# Fitting an antibody to a surface of helices and loops

How can one binder suit a surface where greasy side chains lie beside charges of both signs? Covering nonpolar groups is usually favorable, but polar groups that lose their water need new partners. That is the problem posed here by excisionase from Enterobacterales.

Target sequence: MINLDCIPISAYCQYTGESVEAINKRLQRQFWIEGVHVLKVNGAKERWIDLVEVSKWARRNKMNLSSLGG

Starting antibody Fv: VH: QVQLQESGPGLVKPSQTLSLTCSFSGFSLSTPLSGVGWIRQPSGKGLEWLAHIWSDDEKYYNPSLKSRLTISKDTSKNQVSLKITSVTAADTAVYFCAHLLIVLFAFRYWGQGTLVTVSS VL: DIQMTQSTSSLSASVGDRVTITCRASQSINGIFNWYQQKPGKAVKLLIYYADELHSGVPSRFSGSGSGTDYTLTISSLQQEDFATYFCQQFYYNLPTFGQGTKLEIK

Predicted complex (target, then binder):
Amino acid sequence: MINLDCIPISAYCQYTGESVEAINKRLQRQFWIEGVHVLKVNGAKERWIDLVEVSKWARRNKMNLSSLGG
Amino acid sequence: QVQLQESGPGLVKPSQTLSLTCSFSGFSLSTPLSGVGWIRQPSGKGLEWLAHIWSDDEKYYNPSLKSRLTISKDTSKNQVSLKITSVTAADTAVYFCAHLLIVLFAFRYWGQGTLVTVSS
Amino acid sequence: DIQMTQSTSSLSASVGDRVTITCRASQSINGIFNWYQQKPGKAVKLLIYYADELHSGVPSRFSGSGSGTDYTLTISSLQQEDFATYFCQQFYYNLPTFGQGTKLEIK
Repeated sequence: MINLDCIPISAYCQYTGESVEAINKRLQRQFWIEGVHVLKVNGAKERWIDLVEVSKWARRNKMNLSSLGG
Repeated sequence: QVQLQESGPGLVKPSQTLSLTCSFSGFSLSTPLSGVGWIRQPSGKGLEWLAHIWSDDEKYYNPSLKSRLTISKDTSKNQVSLKITSVTAADTAVYFCAHLLIVLFAFRYWGQGTLVTVSS
Repeated sequence: DIQMTQSTSSLSASVGDRVTITCRASQSINGIFNWYQQKPGKAVKLLIYYADELHSGVPSRFSGSGSGTDYTLTISSLQQEDFATYFCQQFYYNLPTFGQGTKLEIK
């Protein structure tokens, strides 16, 4: 099994059942941070999800992470 | 196609330990986003969360029951177990296990449940 | 712990009705809030997570709203298959609690 730290947003949505719209809203509410949890990669057609950072965010049991630099 | 199946004794005598096993497929506890939780429902009543365990072995227990509960996982067997000590008639319920997905903070898929009756 | 209160234990409605079910948390839970549907003989189904996000495969007639302590589930045009018991649930601080349930019955 290949261990990947980052996956395309489409693969993340397929795996989790979340919509892209739900992720965009999470960024707007500053629960997730652009450049941390969601990455824009030069030359890529779609954004990527950093699974390591998402797991860290989730395991802190704090849904509002605006104190990290919102 | 996540599936979960509860397995338990059906009938348990008061003061004994109730042991439950959740066997699952379609996800693994070797991945960083998953967990398994236990919820019970006495006949005609609401849902009560008991405990859950995350893929990193972090465990959470209902505070009102914590002294009686032990949750554990066997990642290689795709199983999660719950023990409830010193059972009484109040522990008679349908017991569910459910797949947790940490990014949703929700019980995403549930088993069908297994009835456990505590009776002398 | 955080108590979830569904003030209505049972609600009667007809097919085609707009139905609203409410749930109140004893403290702010910052939208870490879910709705579940339970029918006899069927597995419990997640409907809505994060207060307003539809889970995969849930019909668009279901919607959720709310923030802080007050949350609602709305069914815009009730269908025969929607008669069930609905539970709210918070998952704040990894210590989930459920509301008592609201049974939606045929009028």

All structures and binding effects here are computed estimates, and none has been tested experimentally. Each candidate is made from the template, the best design so far, and compared with it. Binder residues are marked VH or VL and numbered sequentially along each chain, not by an antibody scheme.

## The heavy-chain loops and their light-chain neighbors

For predicted binding, is VH D56S + VL F91Y an upgrade or a downgrade? Neither; it is a sideways move, and the template stays. In CDR-H2, VH Ser56 replaces a salt bridge to target Arg59 with a hydrogen bond, which may be an adequate substitute. In CDR-L3, VL Phe91 grazes target Asn61, while the tyrosine grazes target Leu65.

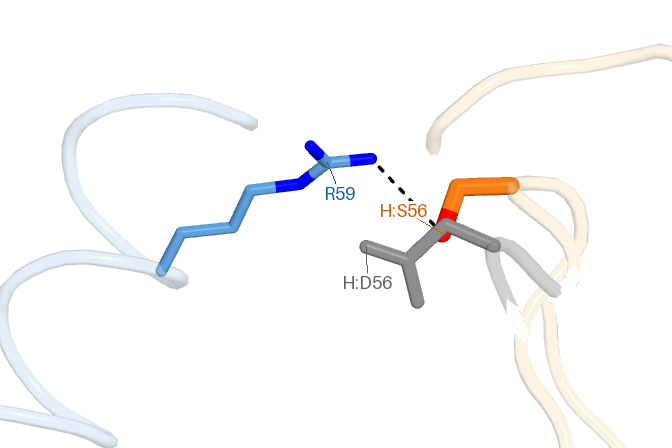
VH D56S is shown with target Arg59, the old side chain in gray, the new one in orange and the target in blue. Dashes in these pictures mark polar contacts in a single prediction; the text counts only contacts that most of the models share.

Does VH V103I improve modeled binding, or is it a liability? It is neutral and is not kept. The CDR-H3 valine rests against target Val54, and the larger isoleucine also reaches target Tyr12 and Thr16. There seems to be room for another carbon, but no reward for it.

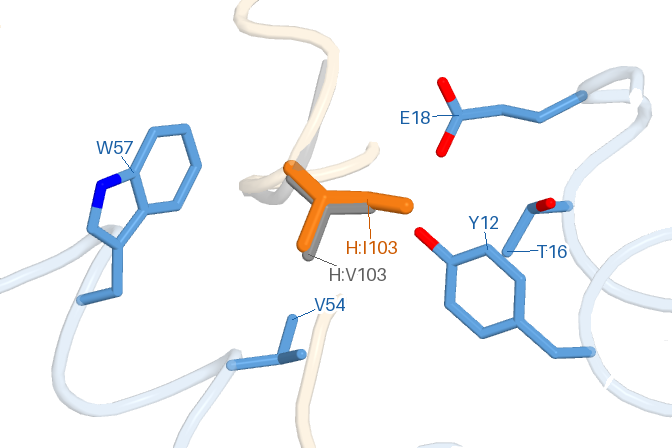
VH V103I is shown among target Tyr12, Thr16, Val54 and Trp57.

Any predicted binding penalty from VH S34M + VH V103E? Yes, and the pair is dropped. In the template, VH Ser34 of CDR-H1 brushes target Tyr15, and VH Val103 meets target Val54. The candidate cannot be placed reliably on the target, so its contacts are unknown. A charge in nonpolar surroundings is a plausible cost, but the bulkier methionine could also be responsible.

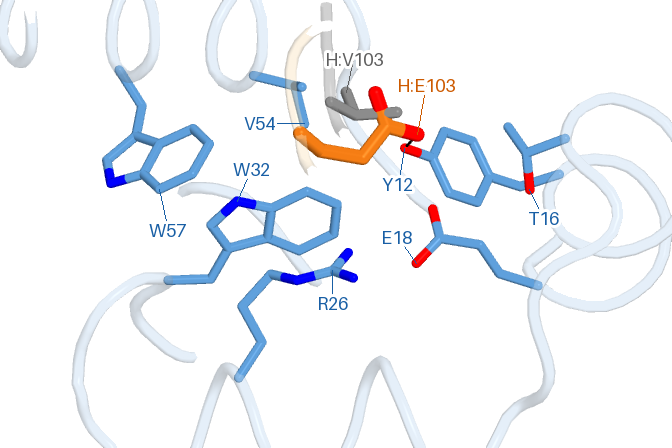
VH V103E appears with target Tyr12, Glu18, Val54 and Trp57.

Is VL I32V an expected upgrade or a downgrade for binding? It is a sideways move, leaving the template unchanged. This CDR-L1 isoleucine has no consistent target partner, and valine only skims target Leu65, so little appears to be at stake.

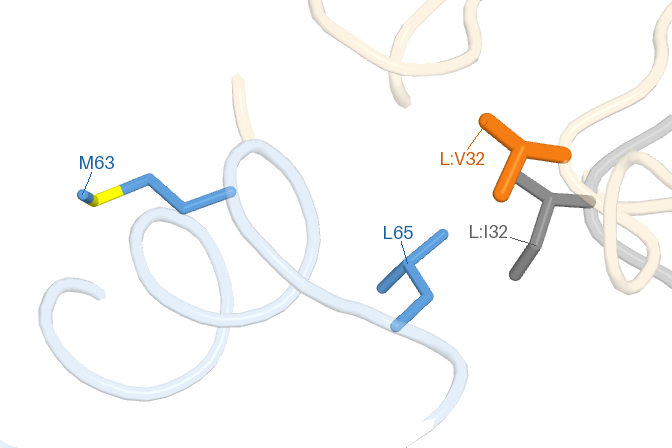
VL I32V is drawn with target Met63 and Leu65.

Does VH L33I + VH F105S improve binding, or is it a liability? It improves predicted binding, and this candidate becomes the template. In CDR-H1, VH Ile33 keeps the leucine's contact with target Tyr15 and adds target Leu51. VH Phe27 and Thr31 also settle against that tyrosine, and VH Ser34 hydrogen-bonds to it. In CDR-H3, the serine gives up the phenylalanine's packing on target Ala58 and Asn61, and only brushes target Lys62. A closer fit around target Tyr15 may explain the gain, though neither edit can be credited alone.

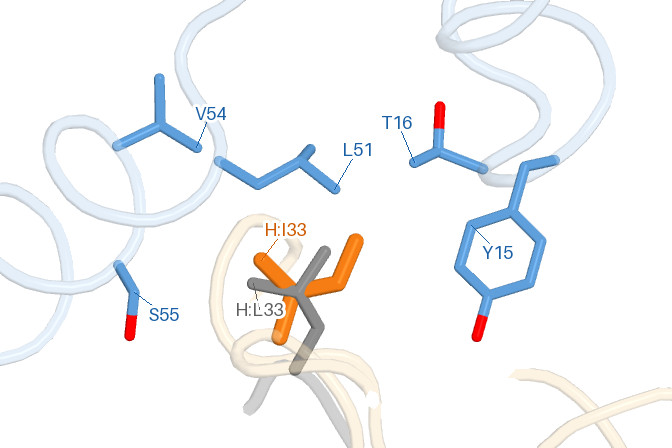
VH L33I is shown among target Tyr15, Leu51, Val54 and Ser55.

Any binding penalty from VH S105K? None is predicted, and no bonus either, so serine stays. Where serine hardly reaches the target, lysine lies against target Ala58 and hydrogen-bonds to the backbone there and at Arg60. Losses elsewhere, at target Tyr12 and Lys62, may cancel these gains.

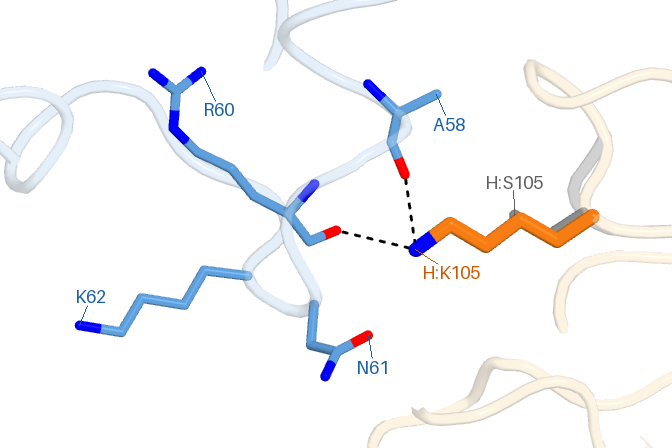
VH S105K appears with target Ala58, Arg60, Asn61 and Lys62.

Is the VH I33Y + VH Y60M candidate an upgrade or a downgrade? A predicted downgrade, and it is set aside. VH Tyr33 touches target Leu51 and Ser55 but lacks isoleucine's contact with target Tyr15, which VH Phe27 and Thr31 also release. In CDR-H2, VH Met60 loses a faint contact with target Met63. The large ring may disturb the fit of CDR-H1, although the two edits are not separated.

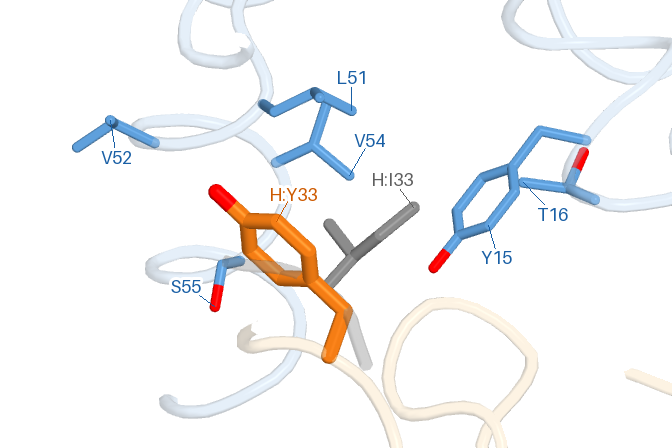
VH I33Y is drawn with target Tyr15, Leu51, Val52 and Ser55.

## The light chain and CDR-H2

Does VL Y92V help or hinder computed binding? Neither; it is neutral, and the template stands. Tyrosine and valine both lean on target Leu65, suggesting that this CDR-L3 contact does not require a ring.

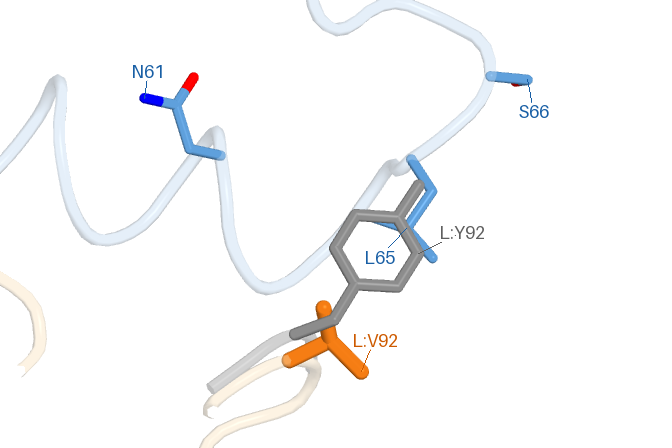
VL Y92V is shown with target Asn61, Leu65 and Ser66.

Any binding penalty from VL Y49G + VL S56A? Yes, a predicted penalty, so neither edit is kept. The framework residue VL Tyr49 lies against target Glu18 and hydrogen-bonds to it, and glycine does neither. VL Glu53 also ends up near the like charge of target Glu18, though it gains a salt bridge to target Arg26. In CDR-L2, VL Ala56 retains serine's packing and backbone hydrogen bond with target Gly17, making the missing tyrosine the likelier cause.

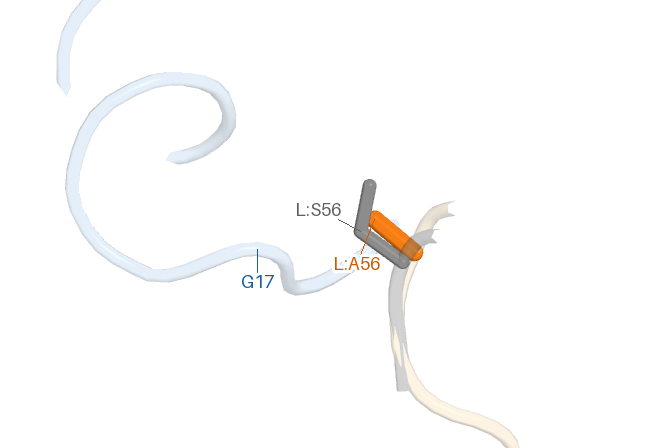
VL S56A appears beside target Gly17.

For modeled binding, is VH D56Q a step up or down? It is a step sideways, and aspartate stays. Glutamine turns the salt bridge with target Arg59 into a hydrogen bond, as serine does. An uncharged polar partner seems sufficient here.

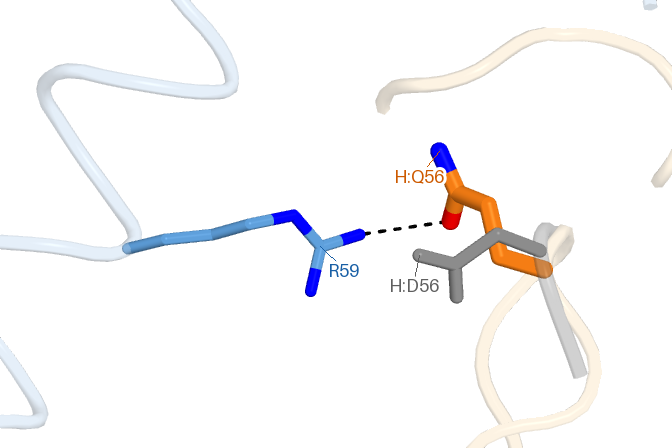
VH D56Q is drawn beside target Arg59.

Does VL Y92S + VL Y93W improve binding, or is it a liability? The prediction is neutral, and the pair is not carried forward. VL Ser92 loses the contact with target Leu65. VL Trp93 exchanges a backbone hydrogen bond with target Lys62 for packing on target Met63 and Ser66, plus a hydrogen bond to the latter. The gains and losses may simply balance.

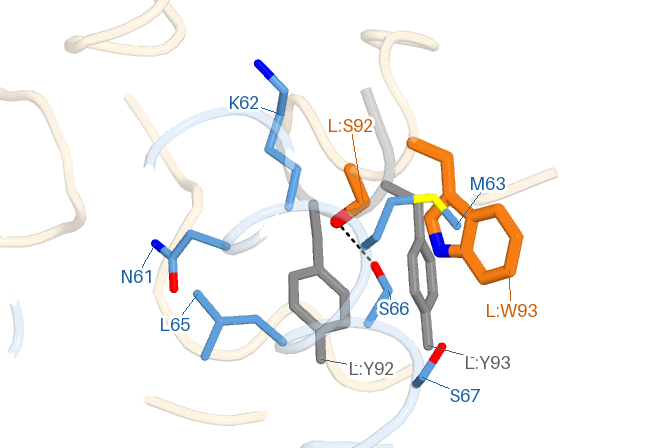
VL Y92S + VL Y93W is shown with target Lys62, Met63, Leu65 and Ser66.

## The light chain along the target's loops

Any binding penalty from VL F91D? None; it brings a large predicted bonus and joins the template. Phenylalanine rests against target Lys62, whereas aspartate forms a salt bridge with it, and VL Asn94 adds a hydrogen bond to the same lysine. Giving this positive group polar partners apparently outweighs the loss of a salt bridge between VL Asp52 and target Lys25.

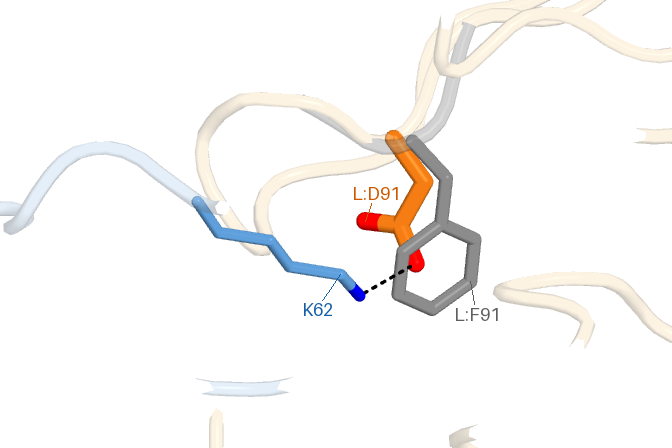
VL F91D appears with target Lys62.

Is VL H55L an upgrade or a downgrade for predicted binding? An upgrade, and it is carried forward. In CDR-L2, leucine keeps histidine's contact with target Gly17 but loses its hydrogen bond to the backbone of target Thr16. VL Ser56 gains a hydrogen bond to the target's Gly17 backbone, and VH His99 and Leu101 meet target Tyr15, while VH Ile102 and Arg108 give up some contacts. The benefit may come from this wider resettling, since the leucine's own contacts do not explain it.

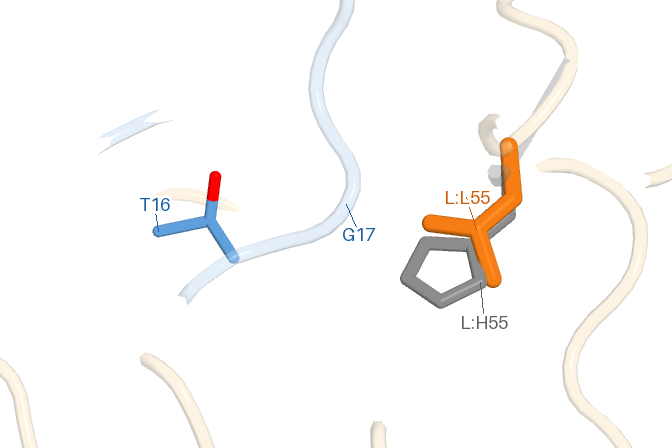
VL H55L is drawn with target Thr16 and Gly17.

Does VL Y49F improve binding, or is it a liability? It is a severe liability in the prediction, so tyrosine stays. Phenylalanine still lies against target Glu18 but cannot hydrogen-bond to it. The salt bridge from VL Glu53 to target Lys25 also goes, as does a hydrogen bond from VL Ser56 to target Gly17. Only a hydroxyl is removed, which suggests that covering this carboxylate without offering a donor is costly.

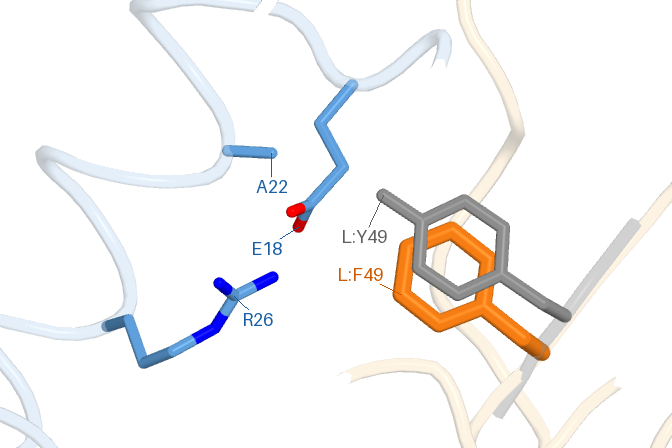
VL Y49F is shown with target Glu18, Ala22 and Arg26.

Any expected binding penalty from VL I32H? Yes, and the template is retained. Isoleucine only grazes target Asn61 and Lys62, while histidine presses on that asparagine and hydrogen-bonds to its backbone. Despite added packing elsewhere, VL Asn94 loses its hydrogen bond to target Lys62 and VH Val103 leaves target Tyr12. Since valine is tolerated in an earlier template, the polar ring may be unsettling its neighbors.

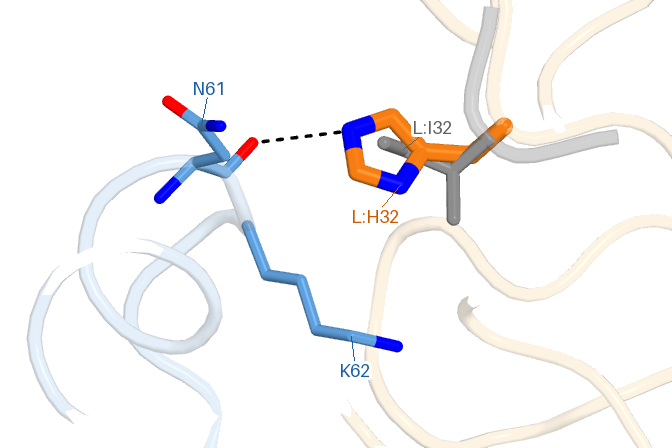
VL I32H appears with target Asn61 and Lys62.

## The whole interface

The best design overall carries VH L33I + VH F105S + VL H55L + VL F91D. It is predicted to bind far better than the start, and its interface is modeled with confidence.

Final sequence: VH: QVQLQESGPGLVKPSQTLSLTCSFSGFSLSTPISGVGWIRQPSGKGLEWLAHIWSDDEKYYNPSLKSRLTISKDTSKNQVSLKITSVTAADTAVYFCAHLLIVLSAFRYWGQGTLVTVSS VL: DIQMTQSTSSLSASVGDRVTITCRASQSINGIFNWYQQKPGKAVKLLIYYADELLSGVPSRFSGSGSGTDYTLTISSLQQEDFATYFCQQDYYNLPTFGQGTKLEIK

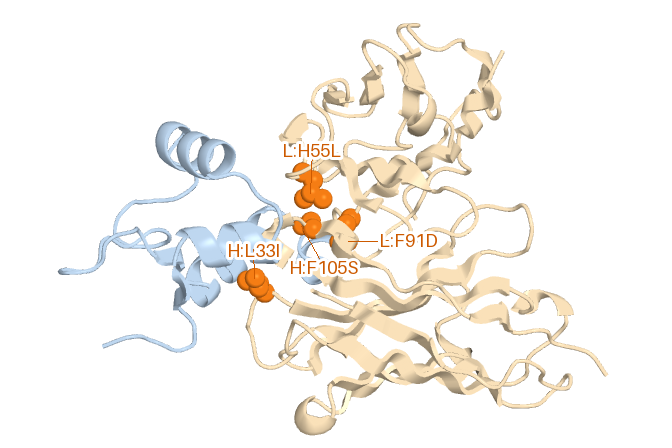
The final complex shows the target in pale blue and the binder in pale orange, with side chains that differ from the start as orange spheres.

What, then, does this target want from a binder? The predictions most clearly favor polar partners for the charged loop residues Lys62 and Glu18 of the target. The lysine is suited by an aspartate at VL 91, supported by VL Asn94, and the glutamate by a tyrosine at VL 49, hydroxyl included.

They also favor aliphatic side chains of modest size: leucine at VL 55 beside target Gly17, and valine or isoleucine at VH 103 against target Tyr12 and Val54. Isoleucine at VH 33, introduced together with serine at VH 105, accompanies a close fit of CDR-H1 around target Tyr15 and Leu51. VH 56, VH 105 and VL 92 allow some variety.

The predictions argue against removing the hydrogen bond to target Glu18 or placing histidine at VL 32. Tyrosine at VH 33 and glutamate at VH 103 are also suspect, though each is tested only in a pair. An added contact is not enough in itself, especially when it comes at the expense of those around target Tyr15 or Lys62.